# Designing a minibinder against a DUF3168 domain-containing protein

The binder covered a patch of beta strands on the target, a DUF3168 domain-containing protein. Aromatic and aliphatic side chains lay in the middle of this patch, with acidic ones toward its edges.

Target sequence: MTLQRLKDLLLTITPSVFHYEPPDGQTGSYLVWAEDGESDAVHADGEKVECAITGTIDYFTTTENDPVVKQIETALDSYDGLAWYMNSIQNEKDTGYIHYEWIFEIDGAEEGEDDG

Starting binder, 75 residues: SIEDLVDELANATSAKEKRKIFFAVMRQLMKAIQTGSKSKRQIRSIMRMMANVFATRPMASSRVRIFKDFVAKNQ

The binder's second and fourth helices made most of the contacts, meeting the target around Y85, I103 and E105. All structures and binding outcomes here came from computer prediction, and none was measured. Each mutant was compared with the reference, meaning the best design up to that point.

## M to F at position 30

The binder's M30, in the second helix, rested against the target's Y85 and N87. Changing it to F was predicted to boost binding, and this mutant became the reference.

The ring lay along target residues M86, N87, S88 and I89, while binder F70 gained contact with Y85. A broad, flat side chain probably covered this strand better than a flexible one.

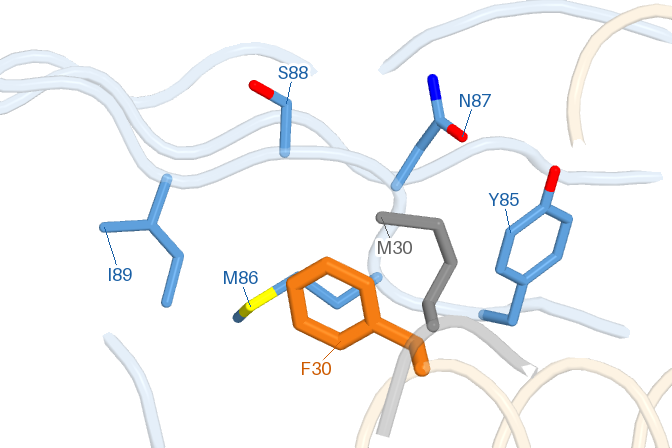
M to F at position 30 beside target Y85 through I89, with the old side chain gray, the new one orange and target residues blue. These views use one predicted model apiece and draw its polar contacts as dashes; the description keeps to bonds found in a majority of the models.

## F to L at position 30

Leucine replaced the ring that spanned target M86 through I89. Predicted binding diminished sharply, and F30 stayed. The binder could not be placed with confidence, so new contacts were unknown, but hydrophobicity alone seemed insufficient here.

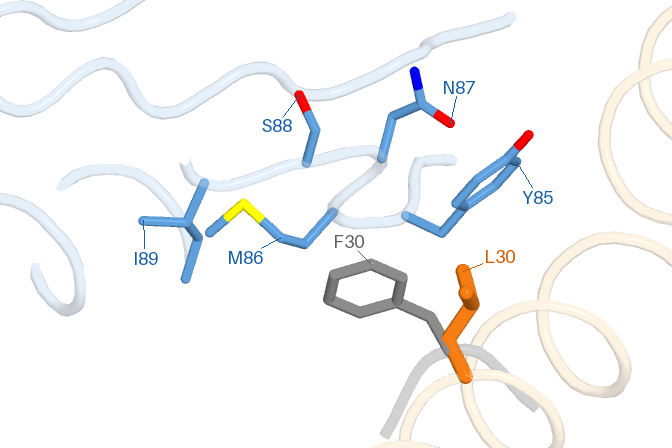
F to L at position 30, with target Y85 through I89.

## F to V at position 30

The same ring on target M86 through I89 was exchanged for valine. This change was predicted to diminish binding greatly and was dropped. V30 reached only Y85, which binder F70 no longer touched. Valine was probably too short to cover the strand.

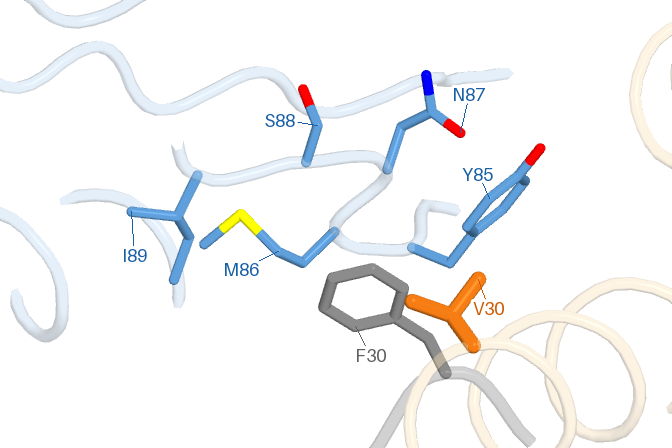
F to V at position 30, with target Y85 through I89.

## F to L at position 23

Binder F23, in the second helix, bridged two target strands, touching A83, W84 and Y85 on one and I103, F104 and E105 on the other. With leucine there, predicted binding diminished steeply, so F23 was retained. No reliable bound structure emerged, though loss of the ring's central packing was a plausible cause.

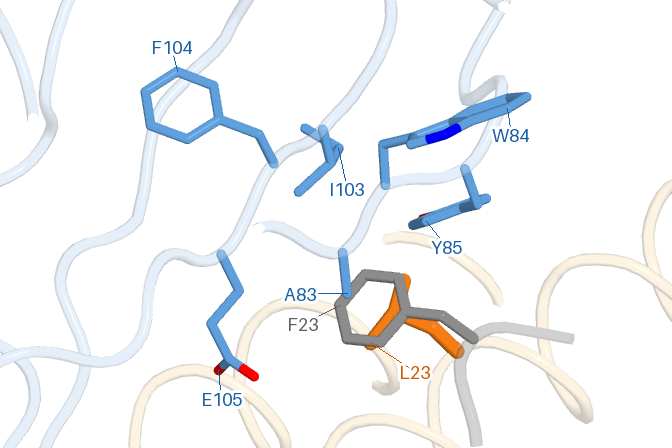
F to L at position 23, with target A83 through Y85 and I103 through E105.

## F to I at position 30

Isoleucine took the place of F30 and its contacts with target M86 through I89. The prediction was for greatly diminished binding, leaving the reference unchanged. The mutant's placement was uncertain. Like leucine and valine, isoleucine probably could not supply the ring's broad face.

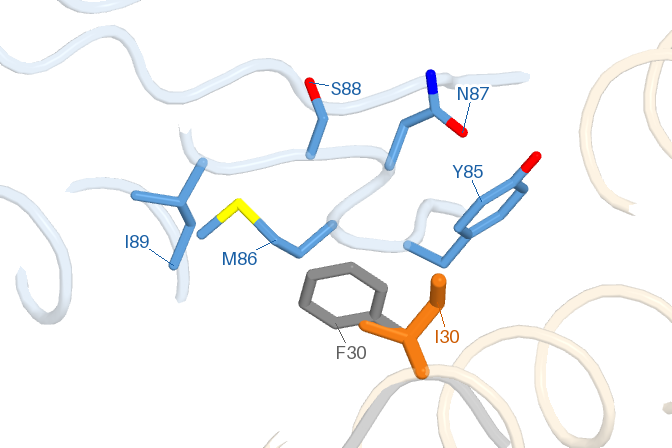
F to I at position 30, with target Y85 through I89.

## R to F at position 19

Binder R19, in the second helix, lay against target A83, E105 and D107 and formed a salt bridge with E105. Phenylalanine was predicted to diminish binding severely and was not kept.

F19 touched G81, L82, A83 and E105, but the salt bridge and D107 contact were gone, and binder F23 lost F104. The rigid ring may have disturbed the packing nearby.

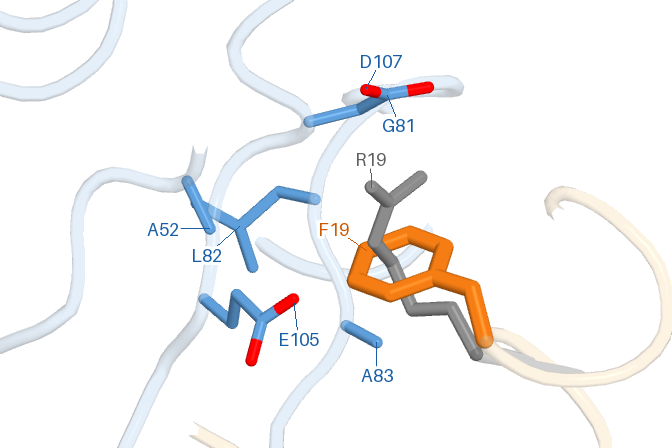
R to F at position 19, with target A52, G81, L82, A83, E105 and D107.

## R to Q at position 27 and I to V at position 66

Binder R27 formed a salt bridge with target D77, hydrogen-bonded to the W84 backbone and leaned on W84 and Y85. I66, in the fourth helix, touched target Y85 and I103. Together, the changes were predicted to diminish binding, and both were discarded.

Q27 kept those contacts except the salt bridge, and V66 kept its partners. Binder K18 and A60 gained polar contacts with target E50. The lost charge pair or valine's smaller size could have been responsible, but this mutant could not separate them.

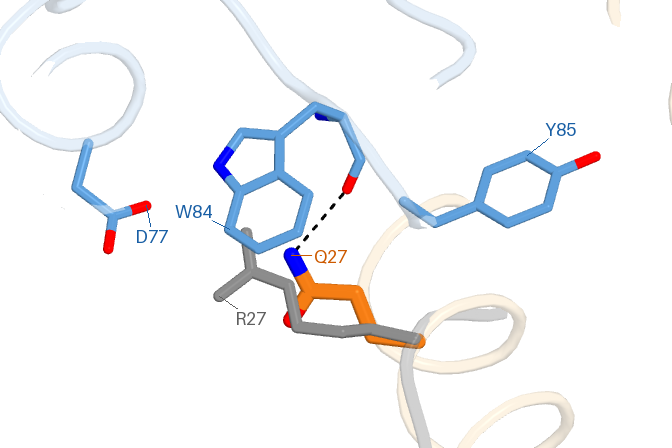
R to Q at position 27, with target D77, W84 and Y85.

## K to Q at position 73

Binder K73, in the fourth helix, donated a hydrogen bond to the backbone of target N87. Glutamine left predicted binding about the same, so the reference kept lysine. Q73 preserved that bond and also bonded to the N87 side chain, suggesting that a donor with enough reach mattered more than charge.

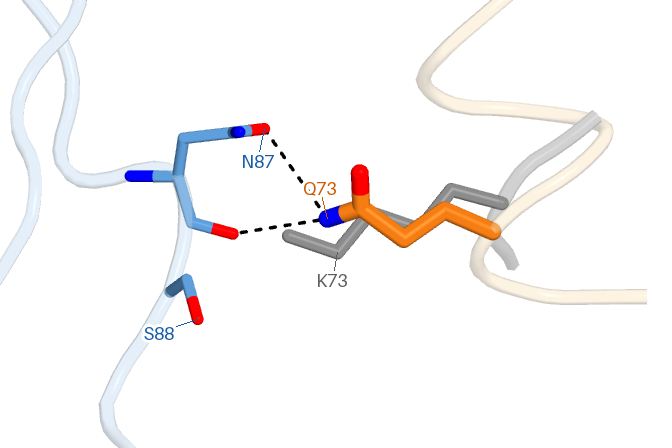
K to Q at position 73, with target N87 and S88.

## R to D at position 19

Aspartate replaced R19, which had touched target A83 and D107 and paired with E105. Binding was predicted to diminish drastically, and the change was rejected. D19 lost that packing and sat near the similarly charged E105, while binder F23 lost F104. Repulsion and short reach probably both contributed.

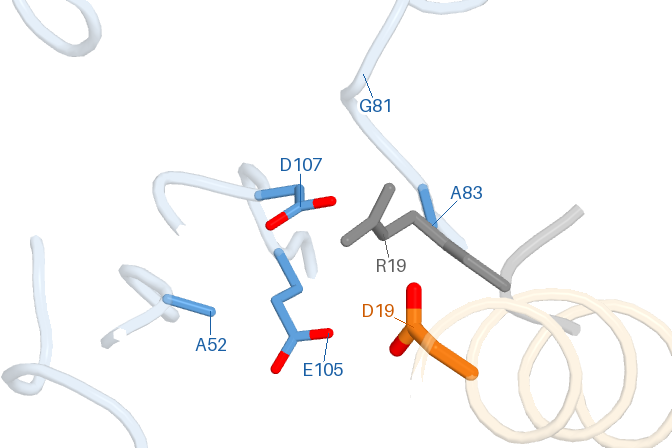
R to D at position 19, with target A52, G81, A83, E105 and D107.

## F to Y at position 30 and K to R at position 73

Binder F30 covered target M86 through I89, and K73 bonded to the N87 backbone. Changing both was predicted to diminish binding greatly, so neither change was adopted.

Y30 kept M86 through S88 but lost I89. R73 retained the backbone bond and added one to the N87 side chain, and binder S62 gained contact with target T54. Tyrosine's hydroxyl may have fitted poorly near I89, although neither change was tested alone.

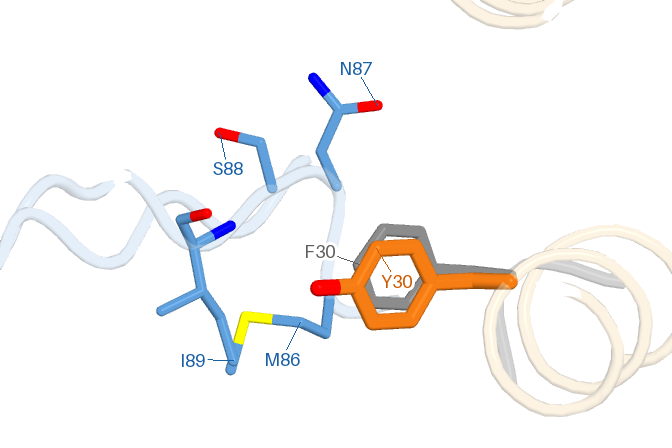
F to Y at position 30, with target M86 through I89.

## R to M at position 19 and R to N at position 63

Both binder arginines formed salt bridges with target E105, R63 doing so from the fourth helix, and R19 also touched A83 and D107. The pair of changes was predicted to boost binding, giving a new reference.

M19 kept contact with A83, E105 and D107, whereas N63 only grazed E105. Binder K16 gained a salt bridge with target D80, and K20 bonded to the L82 backbone, although F70 left Y85. A slim, neutral chain at position 19 may have let the helix settle differently, but this comparison could not divide the credit.

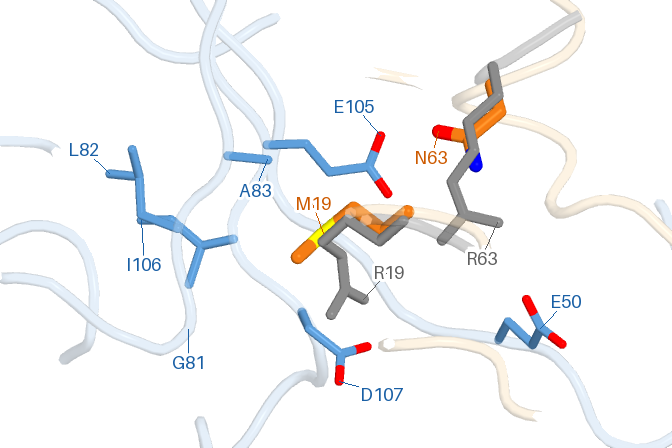
R to M at position 19 and R to N at position 63, with target E50, G81 through A83 and E105 through D107.

## K to D at position 73

Aspartate was substituted for the lysine bonded to the target's N87 backbone. Predicted binding diminished greatly, and K73 remained.

D73 made no lasting target contact. Binder F30 shifted toward Y85 and lost M86 and S88, and R27 lost its salt bridge with D77. Unlike lysine or glutamine, aspartate is short and normally cannot donate a hydrogen bond, which probably loosened this end of the interface.

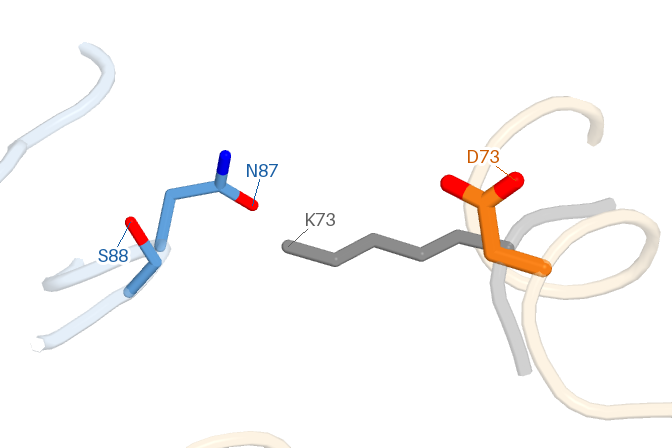
K to D at position 73, with target N87 and S88.

## F to I at position 23 and R to K at position 27

Binder F23 bridged the target's central strands, while R27 engaged D77, W84 and Y85. This combination was predicted to diminish binding severely and was set aside. The model found no dependable placement. The earlier leucine result made loss of the ring a likely cause, but lysine's share was unknown.

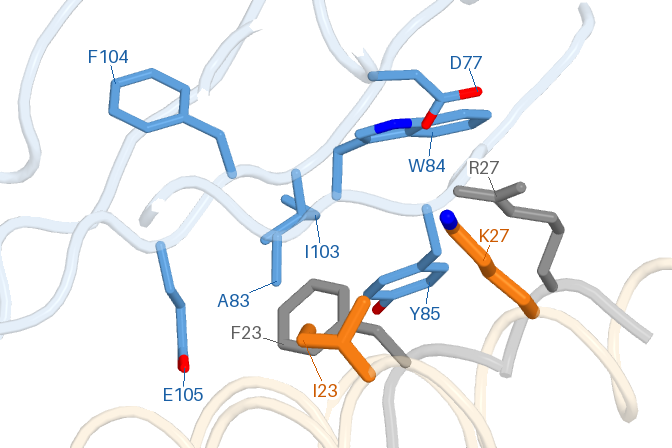
F to I at position 23 and R to K at position 27, with target D77, A83 through Y85 and I103 through E105.

## A to R at position 60

Binder A60, in a loop before the fourth helix, only brushed target E50. Arginine was predicted to boost binding and joined the reference.

R60 lay against A52 and formed salt bridges with E105 and D107. Its length and positive charge probably suited an acidic patch that alanine could not reach.

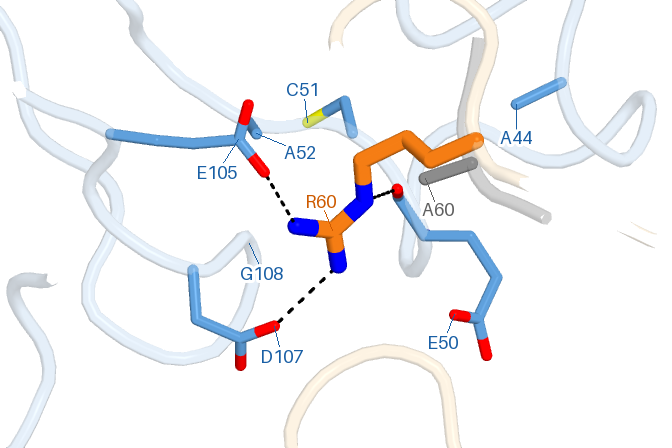
A to R at position 60, with target A44, E50, C51, A52, E105, D107 and G108.

## F to L at position 23, alongside M19, R60 and N63

In the updated reference, F23 still joined target A83 through Y85 with I103 through E105. Leucine was again predicted to diminish binding sharply, and F23 was kept.

L23 touched A83, W84, Y85 and E105 but missed I103 and F104. Binder N63 lost a hydrogen bond to E105, while K73 gained one to N87. Leucine seemed too small to span both strands fully.

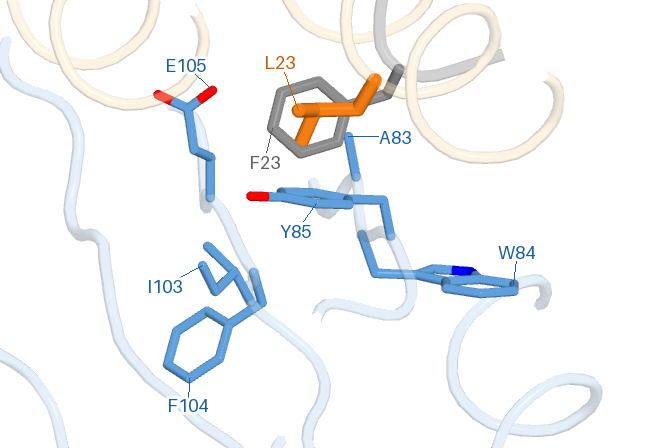
F to L at position 23, with target A83 through Y85 and I103 through E105.

## M to R at position 19

Binder M19 rested on target A83, E105 and D107. Restoring arginine was predicted to diminish binding greatly, so methionine stayed.

R19 formed a salt bridge with D107 and bonded to the G81 and E105 backbones, but lost A83. Binder K16 lost D80 and D107, and K20 lost its bond to the D80 backbone. With R60 already serving the acidic patch, arginine may have crowded the site. This single change supported methionine in this background.

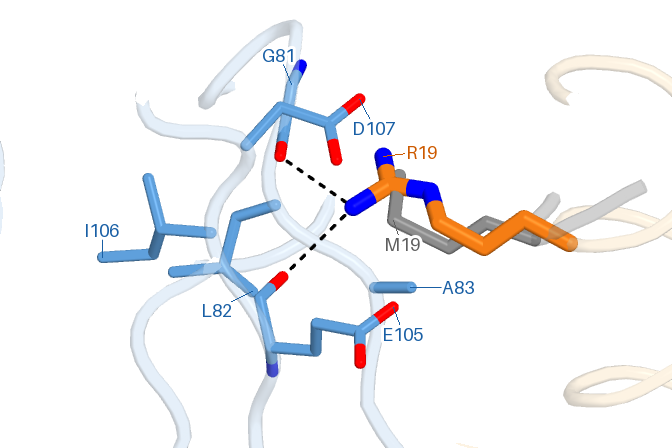
M to R at position 19, with target G81 through A83 and E105 through D107.

## What this target wants from a binder

The best design carried M19, F30, R60 and N63, and was predicted to bind far better than the starting binder, with a confidently modelled interface.

Final binder: SIEDLVDELANATSAKEKMKIFFAVMRQLFKAIQTGSKSKRQIRSIMRMMANVFATRPMRSSNVRIFKDFVAKNQ

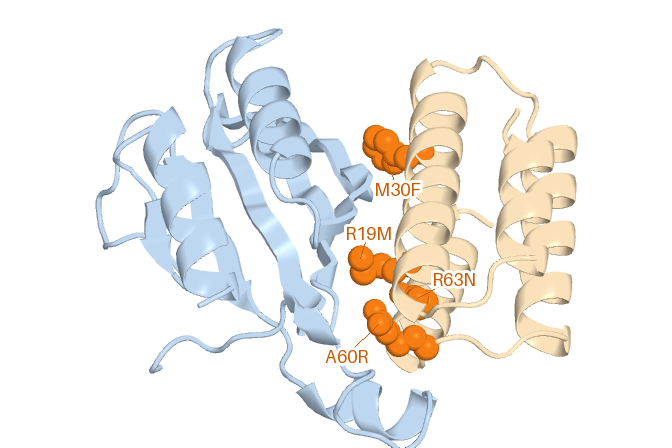
The whole final complex, with the target pale blue, the binder pale orange and side chains that differ from the start as orange spheres.

The predictions favored phenylalanine at binder positions 23 and 30, one bridging the target's central strands and the other covering M86 through I89. Binder M26, I66 and F70 added hydrophobic packing around target Y85. Position 19 did best with slim, neutral methionine over target A83, and position 73 with a long hydrogen-bond donor, lysine or glutamine, toward N87.

Around this core, the favored design matched binder bases to target acids: R60 with E105 and D107, K16 with D80, R27 with D77, and R65 with D36. Only R60 was tested by a change of its own, and the contribution of N63 was never isolated.

The predictions argued against aliphatic replacements for either ring, aspartate at 19 or 73, and phenylalanine or a return to arginine at 19. An added salt bridge did not guarantee better predicted binding when neighboring contacts were lost.